# Tuning a nanobody against a DUF177 protein

The target is a DUF177 domain-containing protein from candidate-phyla bacteria.

Target sequence: MKVDVSKLISKEVSATSEHGLDEEVAIPDRNSAQIQGKVLLTRLDQSILAKFDITASLNLNCDKCLESFREQLPLSFDREYSLVPSDDPEVLAVGDGELDTDLAIAQEVSISLPLQVVCKPDCKGLDPTTGENLNLTEA

Starting nanobody, numbered sequentially rather than by an antibody scheme: QVQLAESGGGLVQPGGSLRLSCSASGGFDNSYYVGWYRQAPGKQRELVASISSRFSGSTNYADSVKGRFTISRDNVEKRVYLEMNNLKPEDTAVYYCNALIDFEFYWGQGTQVTVSS

All structures and outcomes here are model predictions, not experimental results.

## 1. Phe55Arg

The binder's Phe55, in CDR2, has no lasting contact with the target. Introduced into the binder, Phe55Arg leaves predicted affinity about the same. The arginine finds no partner either, so the starting design remains the template, the best design so far.

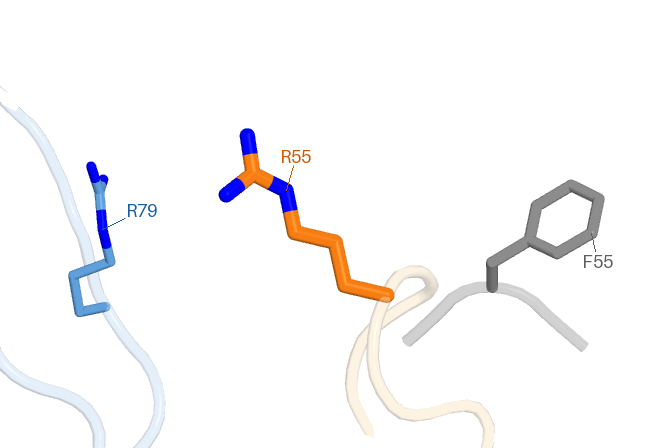
Phe55Arg near target Arg79, with the old side chain gray, the new one orange and the target blue. Throughout, dashed lines are the polar contacts of just the one model drawn; the discussion ignores those that don't recur across predictions.

## 2. Tyr32Arg

Tyr32, in CDR1, lies against the target's Leu49 and Asp78 and hydrogen-bonds to the latter. The predicted affinity conferred by Tyr32Arg trails the template's by far. The binder cannot be placed reliably. Arginine could pair with Asp78, but is probably a poor neighbor for hydrophobic Leu49.

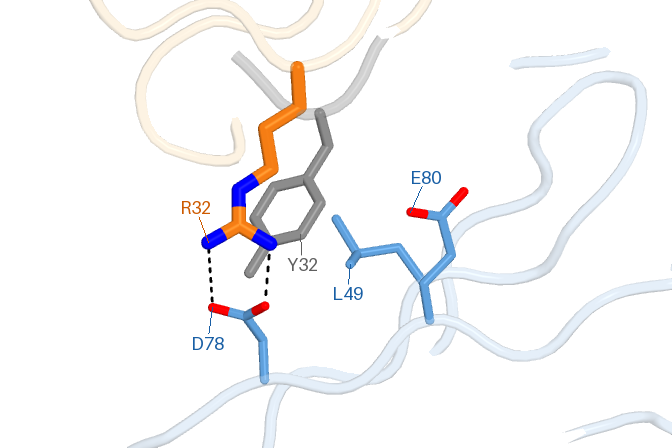
Tyr32Arg with target Leu49, Asp78 and Glu80.

## 3. Ser53Ile

Ser53, in CDR2, only grazes the target's Glu80. If Ser53Ile is introduced, the predicted verdict is improvement, and this candidate becomes the template. The isoleucine makes no steady contact, but the binder's Phe55 now meets target Leu49, Asp78 and Arg79. The branched side chain may favor a loop shape that brings the ring in.

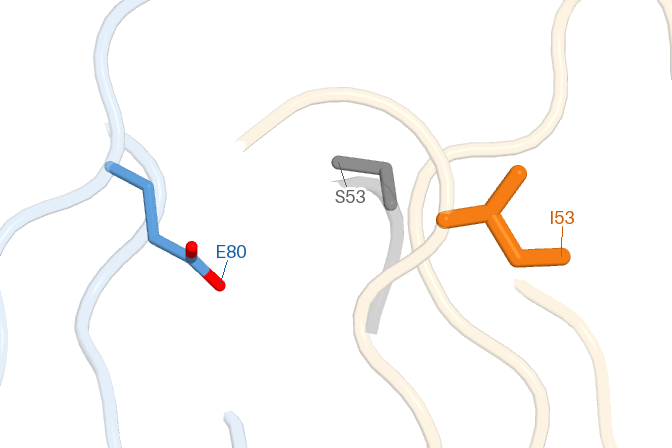
Ser53Ile beside target Glu80.

## 4. Ile53Phe

The template's Ile53 has no steady target partner. Ile53Phe lowers predicted affinity. Phenylalanine gains nothing, and the binder's Phe55 loses target Leu49, Asp78 and Arg79. This suggests that position 53 acts through loop shape, with hydrophobicity alone not enough. Ile53 stays.

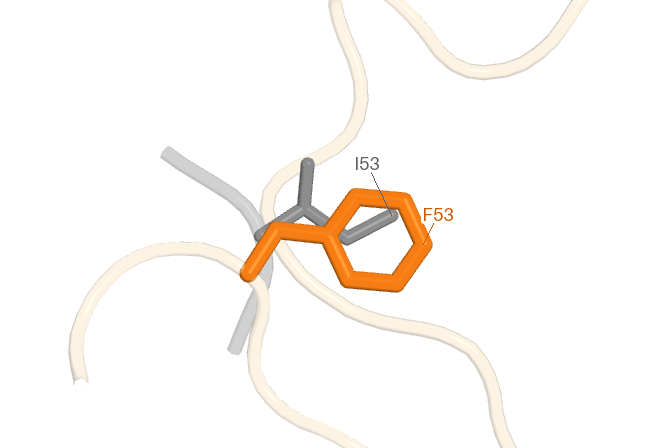
Ile53Phe, with no target residue near enough to draw.

## 5. Tyr32Asp, Arg54Tyr, Phe55Gln and Ser56Tyr

Tyr32 touches target Leu49 and Asp78. In CDR2, Arg54 is unengaged, Phe55 covers target Leu49 and Asp78 through Glu80, and Ser56 hydrogen-bonds to Glu80. The modelled affinity of this candidate falls far below the template's.

No dependable binding position emerges. Losing both rings and putting an acid near Asp78 could each hurt, but the replacements cannot be separated.

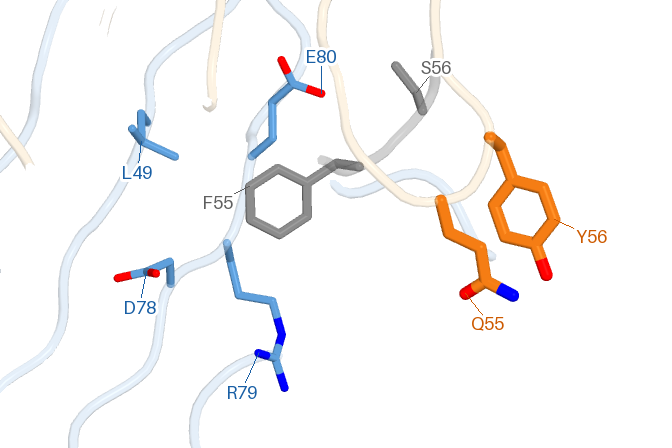
Phe55Gln and Ser56Tyr, overlaid on the earlier design's pose, with target Leu49, Asp78, Arg79 and Glu80.

## 6. Arg54Glu, Phe55Asn, Ser56Lys and Phe103Trp

The same CDR2 trio changes, along with CDR3's Phe103, which rests against target Leu49, Lys51 and Asp78. With these replacements, the forecast for binding is impairment.

Trp103 keeps the old ring's partners, but Asn55 reaches only Glu80 and Lys56 loses the hydrogen bond. Glu54 sits close to the like-charged Glu80. Repulsion and lost packing plausibly outweigh a new hydrogen bond from the binder's Tyr33 to target Asp45.

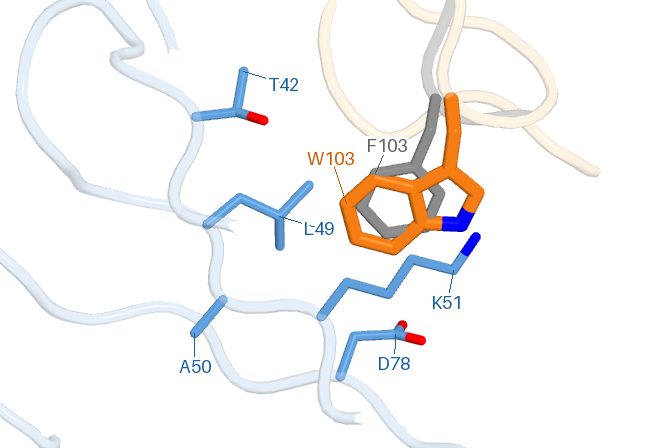
Phe103Trp with target Thr42, Leu49, Ala50, Lys51 and Asp78.

## 7. Tyr32Leu

Tyr32 still contacts target Leu49 and hydrogen-bonds to Asp78. Introduced here, Tyr32Leu compromises predicted affinity, so the tyrosine stays.

Leucine keeps Leu49 but has no hydroxyl for Asp78, and the binder's Asn60 loses its hydrogen bond to target Asp45. The binder gains an Arg54 salt bridge to Asp78 and a Tyr33 hydrogen bond to Asp45, apparently without making up the difference.

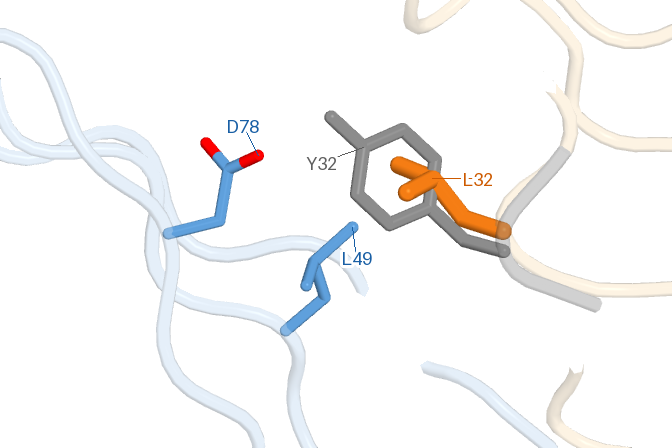
Tyr32Leu with target Leu49 and Asp78.

## 8. Phe55Arg on the Ile53 template

Phe55 now lies across target Leu49, Asp78, Arg79 and Glu80. The computed affinity conferred by Phe55Arg trails the template's.

Arginine forms a salt bridge with Glu80 but gives up the other partners, and the binder's Ser56 loses its bond to Glu80. A replacement that was neutral in candidate 1 probably costs something now because the ring has contacts to lose.

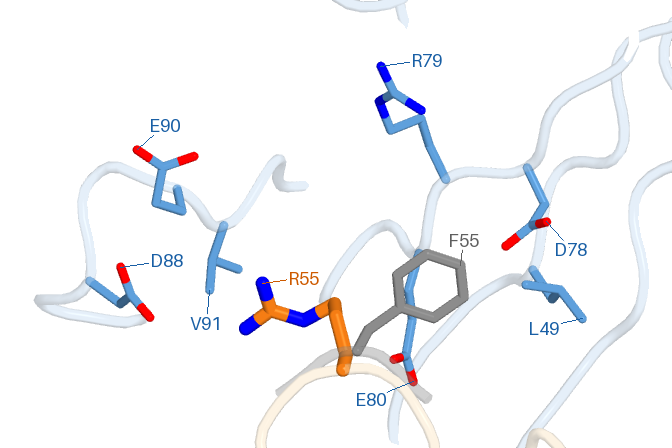
Phe55Arg with target Leu49, Asp78, Arg79, Glu80, Asp88, Glu90 and Val91.

## 9. Ser50His

Ser50, at the base of CDR2, hydrogen-bonds to Asp45 in a target loop. If Ser50His is introduced, the predicted verdict is severe impairment. The model finds no convincing placement. Histidine can also hydrogen-bond, but its ring is likely too bulky for a spot that serine fits.

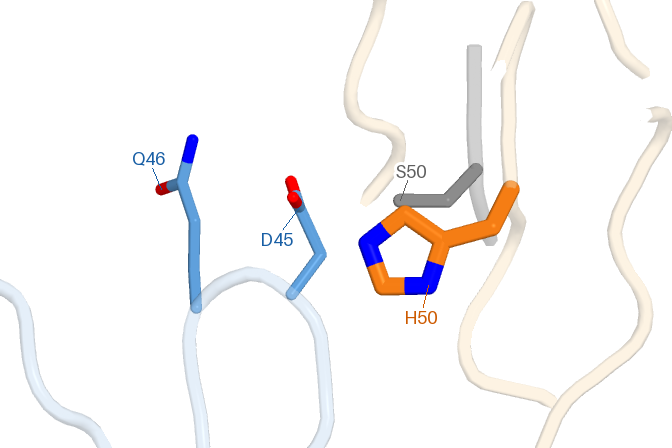
Ser50His with target Asp45 and Gln46.

## 10. Ser31Leu, Phe55Arg, Asn98Ser and Phe103Tyr

Ser31 in CDR1 and Asn98 in CDR3 have no steady target contacts. Phe55 covers target Leu49 and Asp78 through Glu80, while Phe103 touches Leu49, Lys51 and Asp78. Together, these replacements improve predicted affinity, and all four enter the template.

Tyr103 keeps the ring's contacts and adds a hydrogen bond to Asp78. Arg55 touches only Glu80, while Leu31 and Ser98 stay unengaged. Elsewhere, the binder's Tyr33 bonds to target Asp45, Tyr37 reaches Val13 and Leu100 takes over Thr42 from Phe105, though Ser56 loses its Glu80 bond. The added hydroxyl is an appealing explanation, but no replacement can be credited alone.

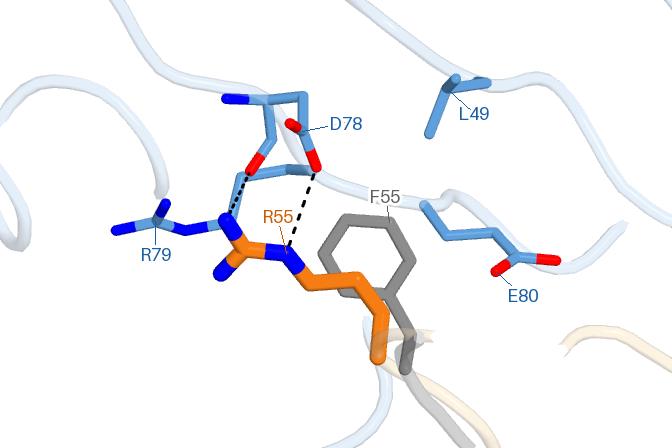
Phe55Arg with target Leu49, Asp78, Arg79 and Glu80.

## 11. Tyr33Lys

Tyr33, in CDR1, nestles against target Leu44 and Asp45, hydrogen-bonding to the aspartate. The expected affinity with Tyr33Lys falls far short of the template's. The binding position becomes uncertain. Lysine complements the charge of Asp45, but presumably cannot replace a broad ring against Leu44.

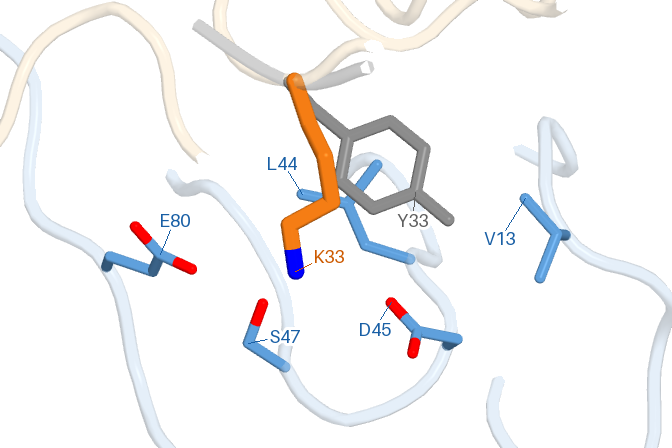
Tyr33Lys, overlaid on the earlier design's pose, with target Val13, Leu44, Asp45, Ser47 and Glu80.

## 12. Tyr33Met

The template retains Tyr33 and its contacts with target Leu44 and Asp45. With Tyr33Met, the prediction is a large loss of binding. Again no trustworthy placement appears. Since neither a charged nor a hydrophobic flexible chain serves, the site seems to need the ring, its hydroxyl or both.

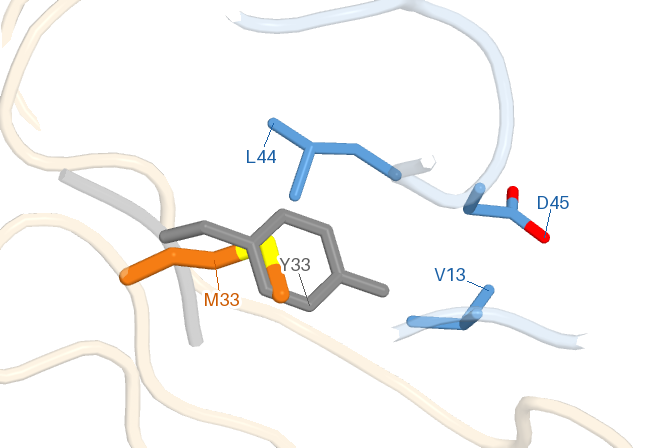
Tyr33Met with target Val13, Leu44 and Asp45.

## 13. Ser52Asn, Ser56Arg, Ser98Asn and Tyr103Phe

Ser52, in CDR2, hydrogen-bonds to target Glu80, while Ser56 and Ser98 are unengaged. Tyr103 touches target Leu49 and Lys51 and bonds to Asp78. Introduced together, these replacements sharply reduce predicted affinity.

Asn52 keeps the Glu80 bond, and Arg56 and Asn98 find no partner. Phe103 keeps its packing but loses the Asp78 bond. The binder's Tyr37 leaves target Val13, and Leu100 leaves Leu49 and cedes Thr42 to Phe105. Undoing part of candidate 10 may be responsible, though the CDR2 replacements could contribute.

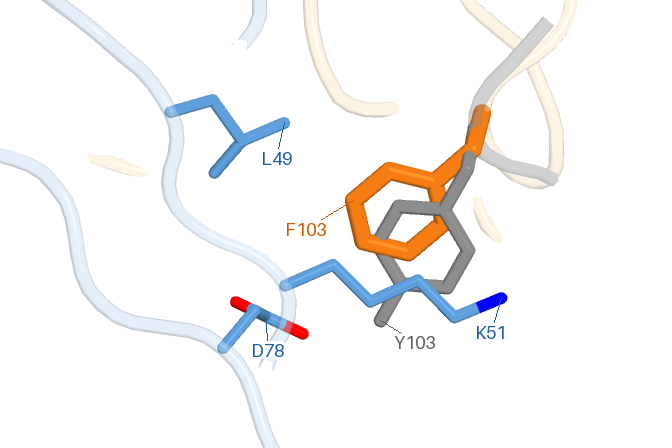
Tyr103Phe with target Leu49, Lys51 and Asp78.

## 14. Tyr32Leu on the Tyr103 template

In this template, Tyr32 touches only target Leu49. The predicted affinity conferred by Tyr32Leu exceeds the template's, and the leucine is carried forward.

Leu32 preserves the Leu49 contact, and the binder's Arg54 settles against target Asp78. Unlike in candidate 7, Tyr32 has no hydrogen bond to lose, as Tyr103 now supplies one to Asp78. A smaller hydrophobic side chain may therefore suffice while leaving room for Arg54.

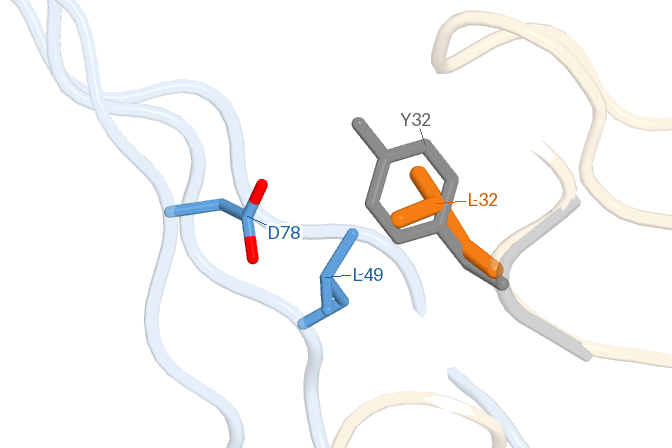
Tyr32Leu with target Leu49 and Asp78.

## 15. Leu32Val, Tyr33Arg, Leu100Ile and Tyr103Ile

Leu32 touches target Leu49, and CDR3's Leu100 touches Thr42 and Leu49. Tyr33 and Tyr103 pair ring packing with hydrogen bonds to target Asp45 and Asp78, respectively. If all four are replaced, the predicted verdict is severe impairment.

The binder has no reliable placement. Losing Tyr33 could be enough, given candidates 11 and 12, but the other replacements are not tested alone.

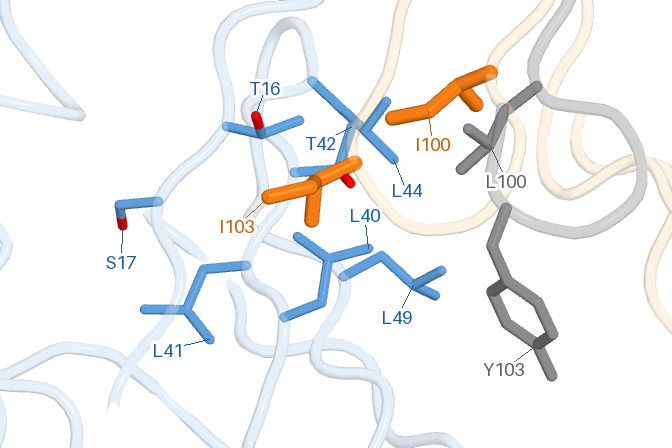
Tyr103Ile and Leu100Ile, overlaid on the earlier design's pose, with target Thr16, Ser17, Leu40, Leu41, Thr42, Leu44 and Leu49.

## What this target wants

The best design is candidate 14, carrying Ser31Leu, Tyr32Leu, Ser53Ile, Phe55Arg, Asn98Ser and Phe103Tyr. Its predicted binding is far better than the starting design's, and its interface is modelled with confidence.

Final sequence: QVQLAESGGGLVQPGGSLRLSCSASGGFDNLLYVGWYRQAPGKQRELVASISIRRSGSTNYADSVKGRFTISRDNVEKRVYLEMNNLKPEDTAVYYCSALIDYEFYWGQGTQVTVSS

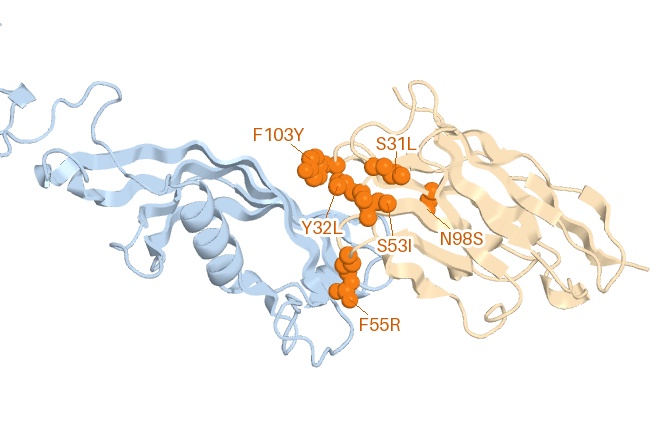
The final complex, with the target pale blue, the binder pale orange and side chains that differ from the start as orange spheres.

The predictions favor hydrophobic cover for the target's Val13, Thr42, Leu44 and Leu49, supplied by the binder's Leu32, Tyr33, Tyr37, Leu100, Tyr103 and Phe105. They also favor hydrogen-bond donors and positive charge facing the target's acids. Target Asp45 takes bonds from Tyr33, the small Ser50 and Asn60. Target Asp78 pairs with Tyr103 and Arg54, and target Glu80 with Ser52. The binder's framework Arg45 adds a salt bridge to target Glu12.

Other preferences depend on context. Isoleucine at binder position 53 seems to help indirectly, and leucine at 32 is favored only in the later template, where Tyr103 bonds to Asp78.

The predictions argue against flexible chains in place of Tyr33, bulk at 50, phenylalanine at 53, charge at 32 and, less certainly, acids facing Asp78 or Glu80. They give no support to trading a well-seated ring for an opposite charge alone.